Designing a minibinder against a FeoA-like domain

The target is a ferrous iron transporter FeoA-like domain-containing protein from Chloroflexota.

Target sequence: MIPLIQLQMGQSGMVRALHGGRHFVGRLAALGFTPGAPVTIVRNNGFGPIIVTVRDTQIALGRGEARRILVLLAEGQNGVTTG

Starting binder sequence: MDMYEIGKEILKTKDVKKLEKILKVFDELFKELIKKQPDDEEKKKREYRRLRRKFLKEKTPKSLFELFRFLSENFTFNGILPKYERKHEEVLNQ

Structure prediction before any mutation:
Amino acid sequence: MIPLIQLQMGQSGMVRALHGGRHFVGRLAALGFTPGAPVTIVRNNGFGPIIVTVRDTQIALGRGEARRILVLLAEGQNGVTTG
Amino acid sequence: MDMYEIGKEILKTKDVKKLEKILKVFDELFKELIKKQPDDEEKKKREYRRLRRKFLKEKTPKSLFELFRFLSENFTFNGILPKYERKHEEVLNQ
């Protein structure tokens, strides 16, 4: 289980947990970041918001927000380490 | 969509009057973001004010970039980003 911010462009993960207060968790869940939702990284440029796809919608997340979204890497992606 | 480019242009900007105009755009952006995304609102307001005050004292590209980074770290930008990217571009091109 890893923070969403650590996924590379084109990689996908499934949301496992969100770390934050009630308002943060509720807001992100309303955007589609709920347990089991697949998320794909569209752009991650080092600073500035990261762009991901969730529920067929592109979302521009703050990088600090992406650190608080924990995912399981999709099976078969890279396969470098158990994930 | 040009938030990455805006950050790079801030660091290159030597004209303090331009930096102050960009601060005004950041103020508008922060007000809209915090209204729509009130999680940790009081902490975010305190940190924004601290970084804003630091810029007003130092008046350097680096201090304004810290404020840019704060905004880029702590908010979701869907729905309003193109509007503010255009406002920043207009200031930077003056």

All structures and binding effects described here are computer predictions, not measurements.

Round 1 makes the change E73D in the binder's fourth helix, and it is predicted to be neutral. The shorter aspartate keeps a backbone-to-backbone hydrogen bond with target G64, but loses a second hydrogen bond to that residue and the salt bridge with target R67. Those two contacts appear dispensable. The starting design remains the parent sequence.

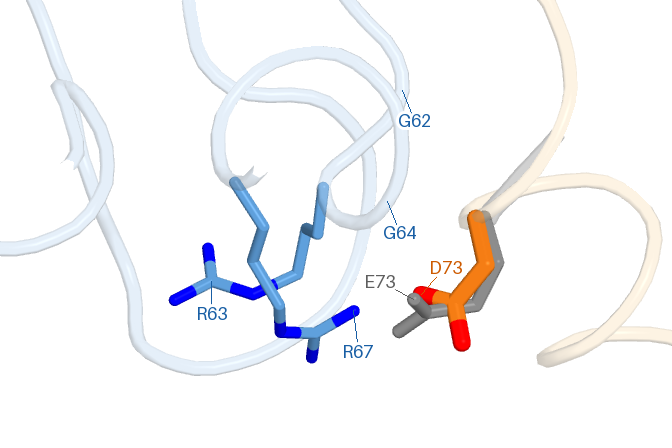
E73D beside target G62, R63, G64 and R67, with the old side chain in gray, the new one in orange and target residues in blue. Each close-up shows one of several predicted models, with close polar atoms joined by dashes; a bond that most other predictions lack is treated as absent in the text.

Round 2 tries F75L/F77R, which is predicted to be severely damaging. In the parent sequence, these loop residues form backbone hydrogen bonds with target G62 and A60, respectively, and F77 rests against target P49. The variant has no reliable bound position. Losing two aromatic rings may unsettle the loop, but the effects cannot be separated, and both changes are dropped.

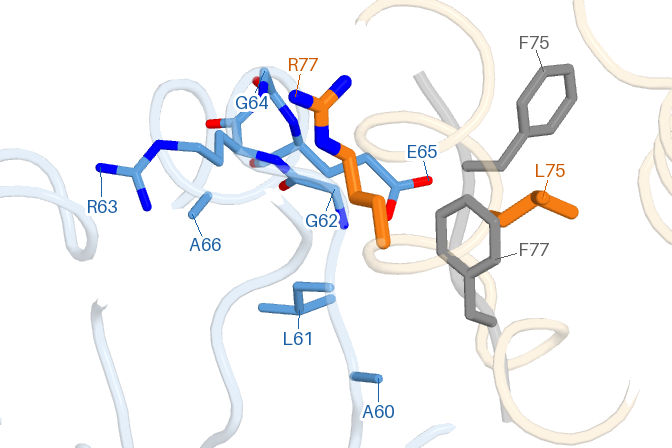
F75L/F77R laid onto the parent's pose, near target residues A60 through A66.

Round 3 tests L64A in the fourth helix, and the change is predicted to be beneficial. Neither leucine nor alanine steadily touches the target. Elsewhere, binder R69 gains contact with target F47 while binder K8 loses it, and binder S72 lets go of target G48 and R63. A smaller side chain may let the helix settle differently, although these contacts do not explain the gain. L64A enters the parent sequence.

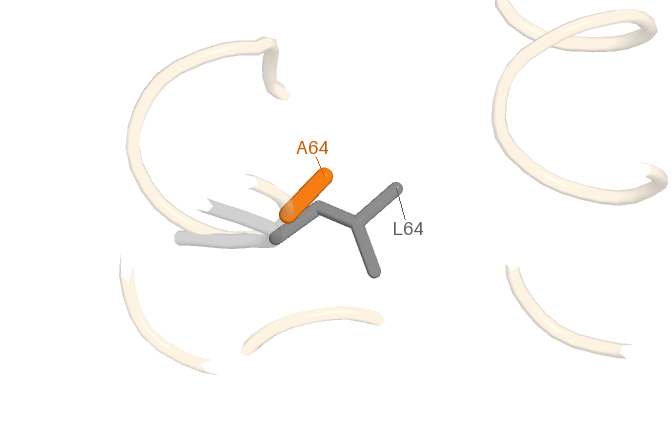
L64A, with no target residue close enough to be drawn.

Round 4 brings T76V, predicted to be strongly deleterious. The loop threonine hydrogen-bonds to target R27 and E65, and its backbone also bonds to E65. With valine, the binder cannot be placed with confidence. Valine has nearly the same shape but carries a methyl in place of the hydroxyl, so the hydroxyl is probably what this polar site needs. T76 stays.

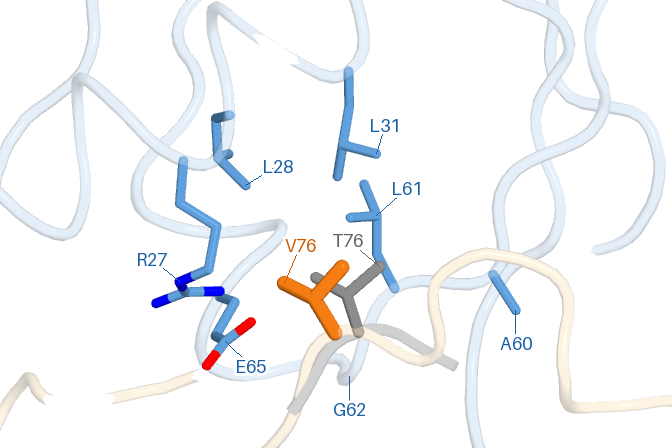
T76V among target R27, L28, L31, A60, L61, G62 and E65.

In round 5, F75A is predicted to be highly damaging. The phenylalanine's only steady target contact is its backbone bond to G62, which alanine could also make in principle, yet no dependable binding arrangement emerges. The ring may work indirectly by holding the loop in shape. The change is discarded.

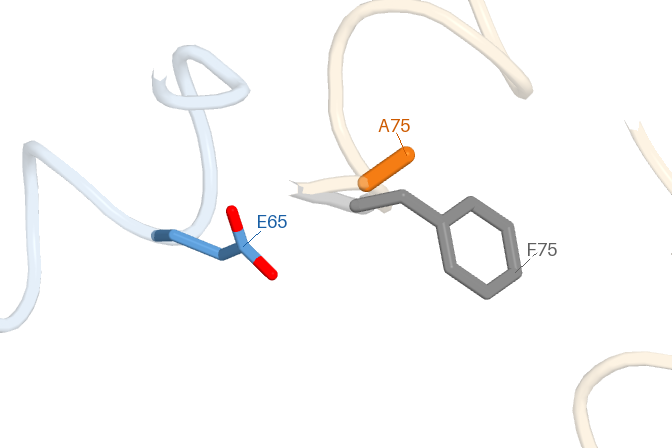
F75A near target E65.

Round 6 combines D39T/F65M, and the pair is predicted to be strongly deleterious. Binder D39, in a loop, lies against target H23 and F24 and forms a salt bridge with target R27, despite the like charge of target E65 nearby. Binder F65, in the fourth helix, touches target F47. The variant has no well-defined placement. The lost charge, the lost ring or both could be responsible, and neither change is kept.

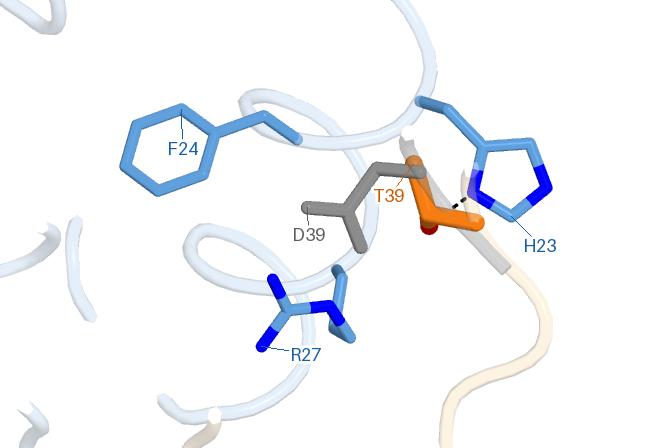
D39T, one of the two changes, beside target H23, F24 and R27.

The changes in round 7 are D39I/E85R, together predicted to be severely damaging. Isoleucine cannot replace the aspartate's salt bridge with target R27, while binder E85, in the fifth helix, has no lasting target contact to lose. Again the modelled complex is unreliable. Removal of the acid at position 39 is a plausible cause shared with round 6, but neither round isolates it. The parent sequence is unchanged.

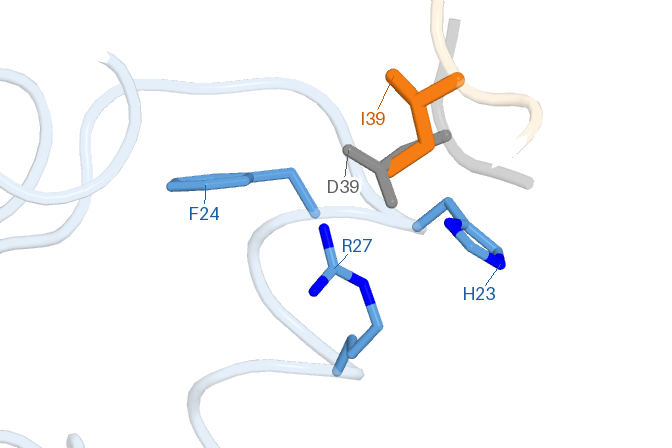
D39I, one of the two changes, beside target H23, F24 and R27.

For round 8 the change is F75W, which is predicted to be deleterious. Tryptophan preserves the backbone bond to target G62, so the contacts do not account for the decline. It does less harm than alanine, suggesting that a larger aromatic ring can partly stand in for phenylalanine. F75 is retained.

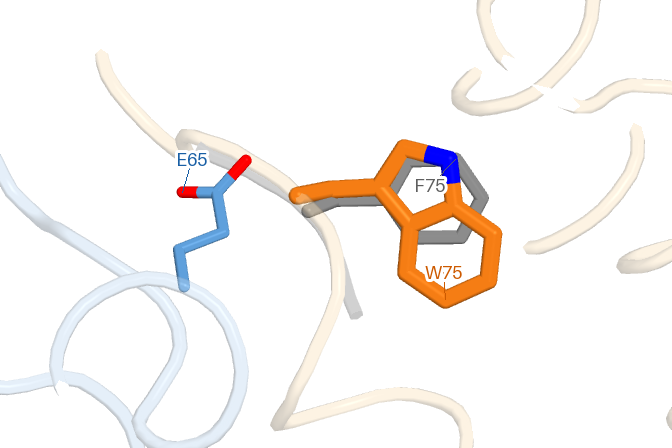
F75W near target E65.

Round 9 introduces T76I, and it is predicted to be highly damaging. Isoleucine has no hydroxyl to offer target R27 and E65, and the binder finds no convincing position on the target. As with valine, a branched hydrocarbon seems unable to substitute for a hydrogen-bonding group here. The threonine remains.

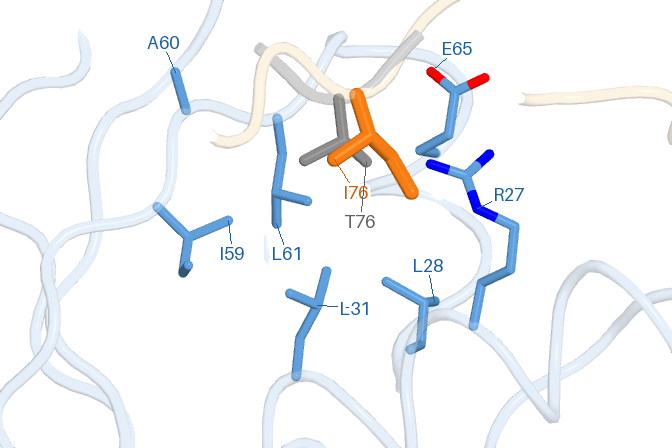
T76I among target R27, L28, L31, I59, A60, L61 and E65.

F75N, in round 10, is predicted to be strongly deleterious. With this small polar side chain, the binding arrangement becomes uncertain, and with it the backbone bond to target G62. Among the single changes at this position only tryptophan keeps a defined complex, which suggests a need for hydrophobic bulk, best supplied by phenylalanine. Asparagine is set aside.

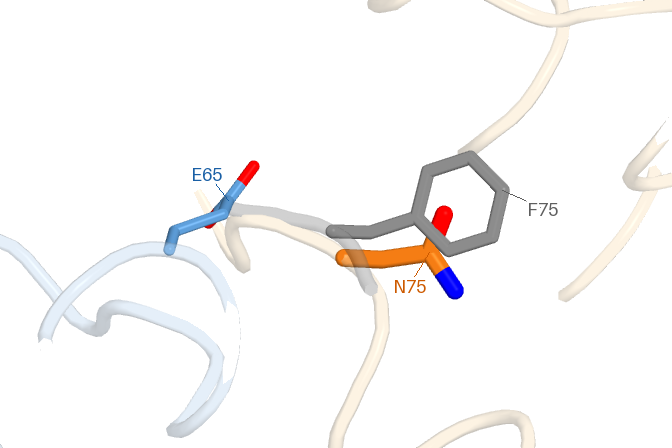
F75N near target E65.

Round 11 reverses a charge in the fifth helix with E90K, which is predicted to be tolerated. Neither side chain makes a steady contact with the target, which probably explains why the charge matters so little. With no clear gain, the parent sequence keeps E90.

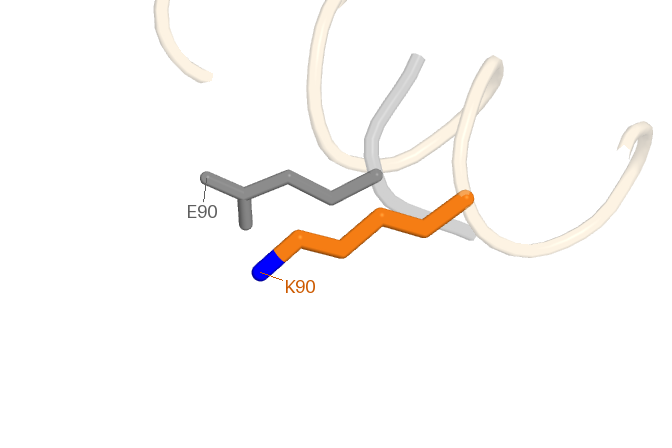
E90K, with no target residue close enough to be drawn.

Round 12 pairs D2E/F68Y, and the result is predicted to be neutral. Near the binder's N-terminus, glutamate keeps the aspartate's salt bridge with target R43 and also leans against that residue. In the fourth helix, tyrosine touches target F47 as phenylalanine does. Binder N78 gains a hydrogen bond to the backbone of target A60. Charge and aromatic character are both conserved, and the extra contacts bring no evident benefit, so the pair is not adopted.

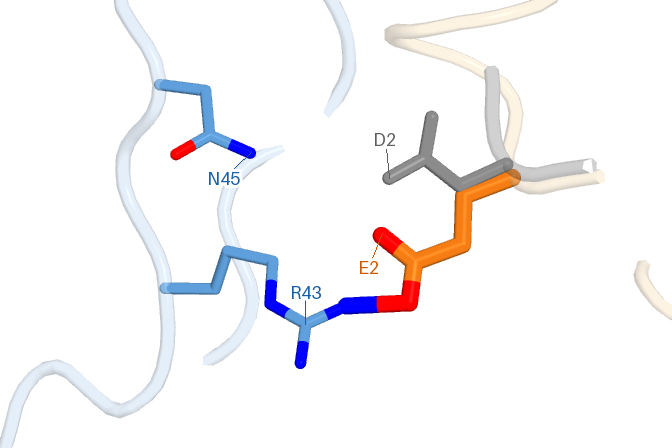
D2E, one of the two changes, beside target R43 and N45.

In round 13, I80V/H88L is predicted to be advantageous. Both positions lie in the fifth helix and have no steady target contact before or after. The contacts that shifted in round 3 shift back: binder K8 replaces R69 at target F47, and binder S72 regains its contact with target G48 and its backbone bond with target R63. The effect is presumably indirect, perhaps through the binder's own folding, and cannot be assigned to either change alone. Both join the parent sequence.

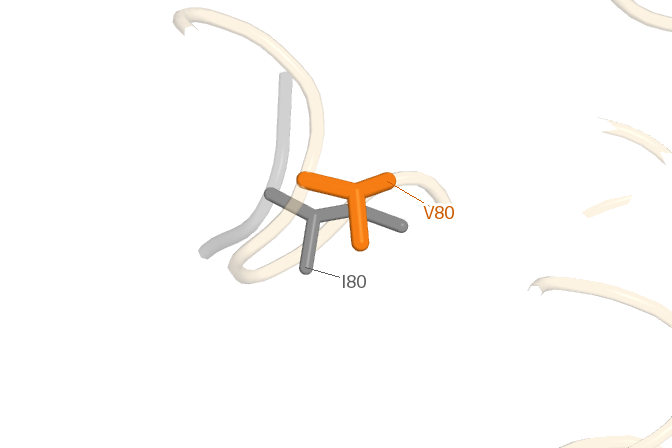
I80V, one of the two changes, with no target residue close enough to be drawn.

Round 14 shortens a loop side chain with Q37N, and this is predicted to be beneficial. Asparagine, like glutamine, lies against target R27 and hydrogen-bonds to it. Binder D39 is no longer close to the like charge of target E65, while binder N78 lacks a bond to the backbone of target A60. The shorter amide may hold R27 while easing repulsion nearby, though the contacts only hint at this. Q37N is carried forward.

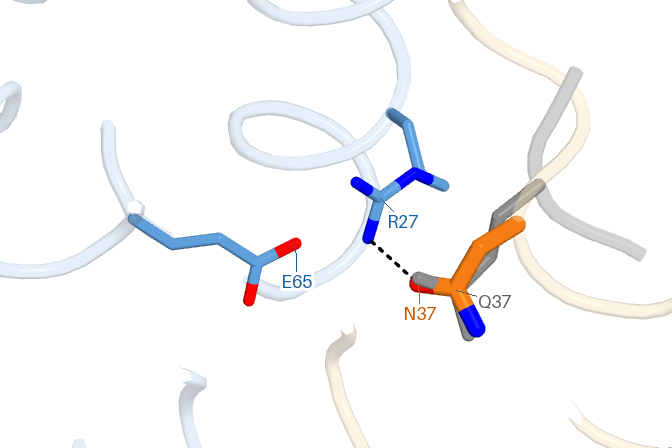
Q37N beside target R27 and E65.

Round 15 turns to the first helix with Y4I, predicted to be severely damaging. Tyrosine touches both target N45 and F47, whereas isoleucine reaches only F47. Binder K8 also loses F47, and the backbone bonds from binder S72 to target R63 and from binder E73 to target E65 disappear. The long, flat ring probably covers this target loop in a way a compact branched side chain cannot. Y4 stays.

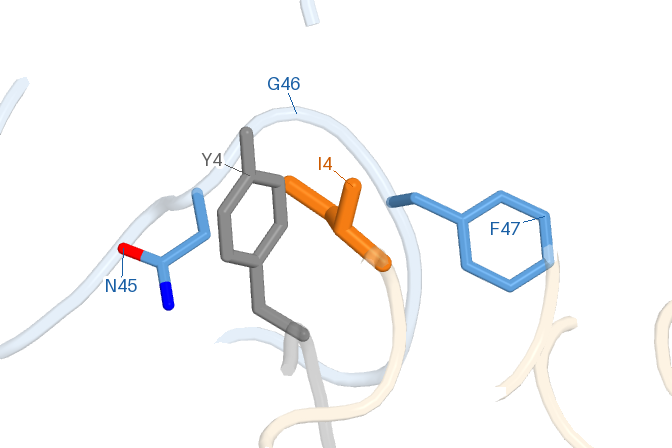
Y4I beside target N45, G46 and F47.

The change in round 16, D39E, is predicted to be tolerated. Glutamate keeps the salt bridge with target R27 and the contact with target F24, but loses target H23 and approaches the like charge of target E65. Meanwhile, binder K44 is no longer near the like charge of R27. These effects may offset one another, and the result fits the idea that an acid of either length serves here. The parent sequence keeps D39.

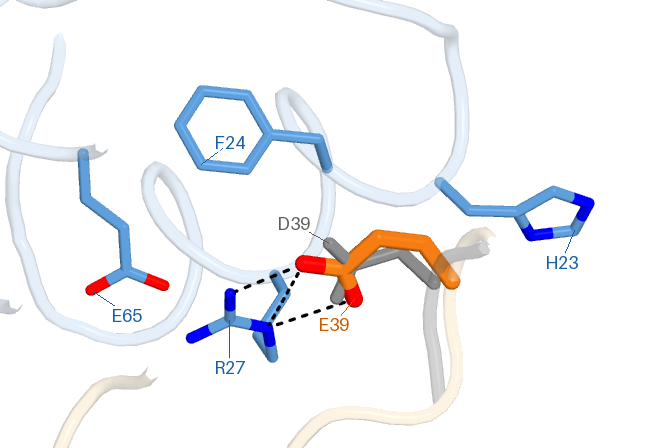
D39E beside target H23, F24, R27 and E65.

Round 17 adds a hydroxyl with F65Y, and it is predicted to be strongly deleterious. The ring still touches target F47, but its neighbors rearrange. Binder R69 and S72 now meet F47 and binder K8 does not. The backbone bond with target R63 passes from binder S72 to E73, which loses a hydrogen bond to the backbone of target G64. The hydroxyl may fit poorly in this hydrophobic cluster, although the contact shifts alone do not explain so large a drop. The change is not kept.

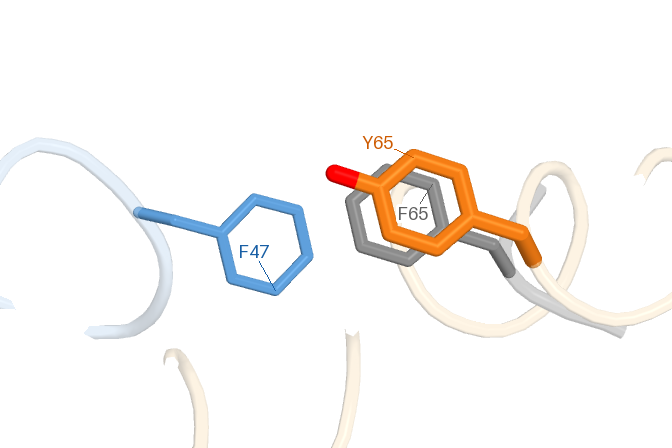
F65Y beside target F47.

The best design overall carries Q37N/L64A/I80V/H88L. It is predicted to bind far better than the starting design, and its interface is modelled with confidence.

Final binder sequence: MDMYEIGKEILKTKDVKKLEKILKVFDELFKELIKKNPDDEEKKKREYRRLRRKFLKEKTPKSAFELFRFLSENFTFNGVLPKYERKLEEVLNQ

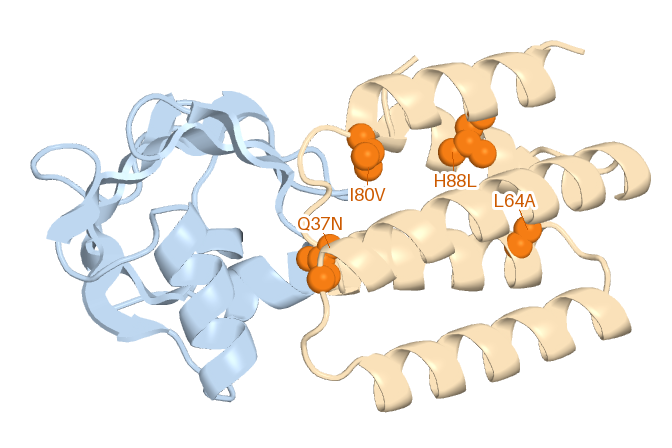
The final complex, with the target in pale blue, the binder in pale orange and the side chains that differ from the start as orange spheres.

The predictions favor a binder that surrounds target F47 with aromatic rings at positions 4, 65 and 68. Tyrosine suits position 4, where it also reaches target N45, and phenylalanine suits position 65, while position 68 appears to accept either. They also favor a binder segment from S72 to F77 that makes backbone hydrogen bonds along target A60 to E65, with phenylalanine at 75, a threonine hydroxyl at 76 for target R27 and E65, and F77 left against target P49. Target R27 is best met by a short amide at binder position 37 and, probably, an acid at 39.

The changes to avoid are hydrocarbon side chains at 76, smaller residues or tryptophan at 75, isoleucine at 4 and tyrosine at 65. The salt bridge from binder 73 to target R67 and the charge at binder 90 seem to matter little. Away from direct contact, the predictions prefer alanine at binder 64 and the combination of valine at 80 with leucine at 88.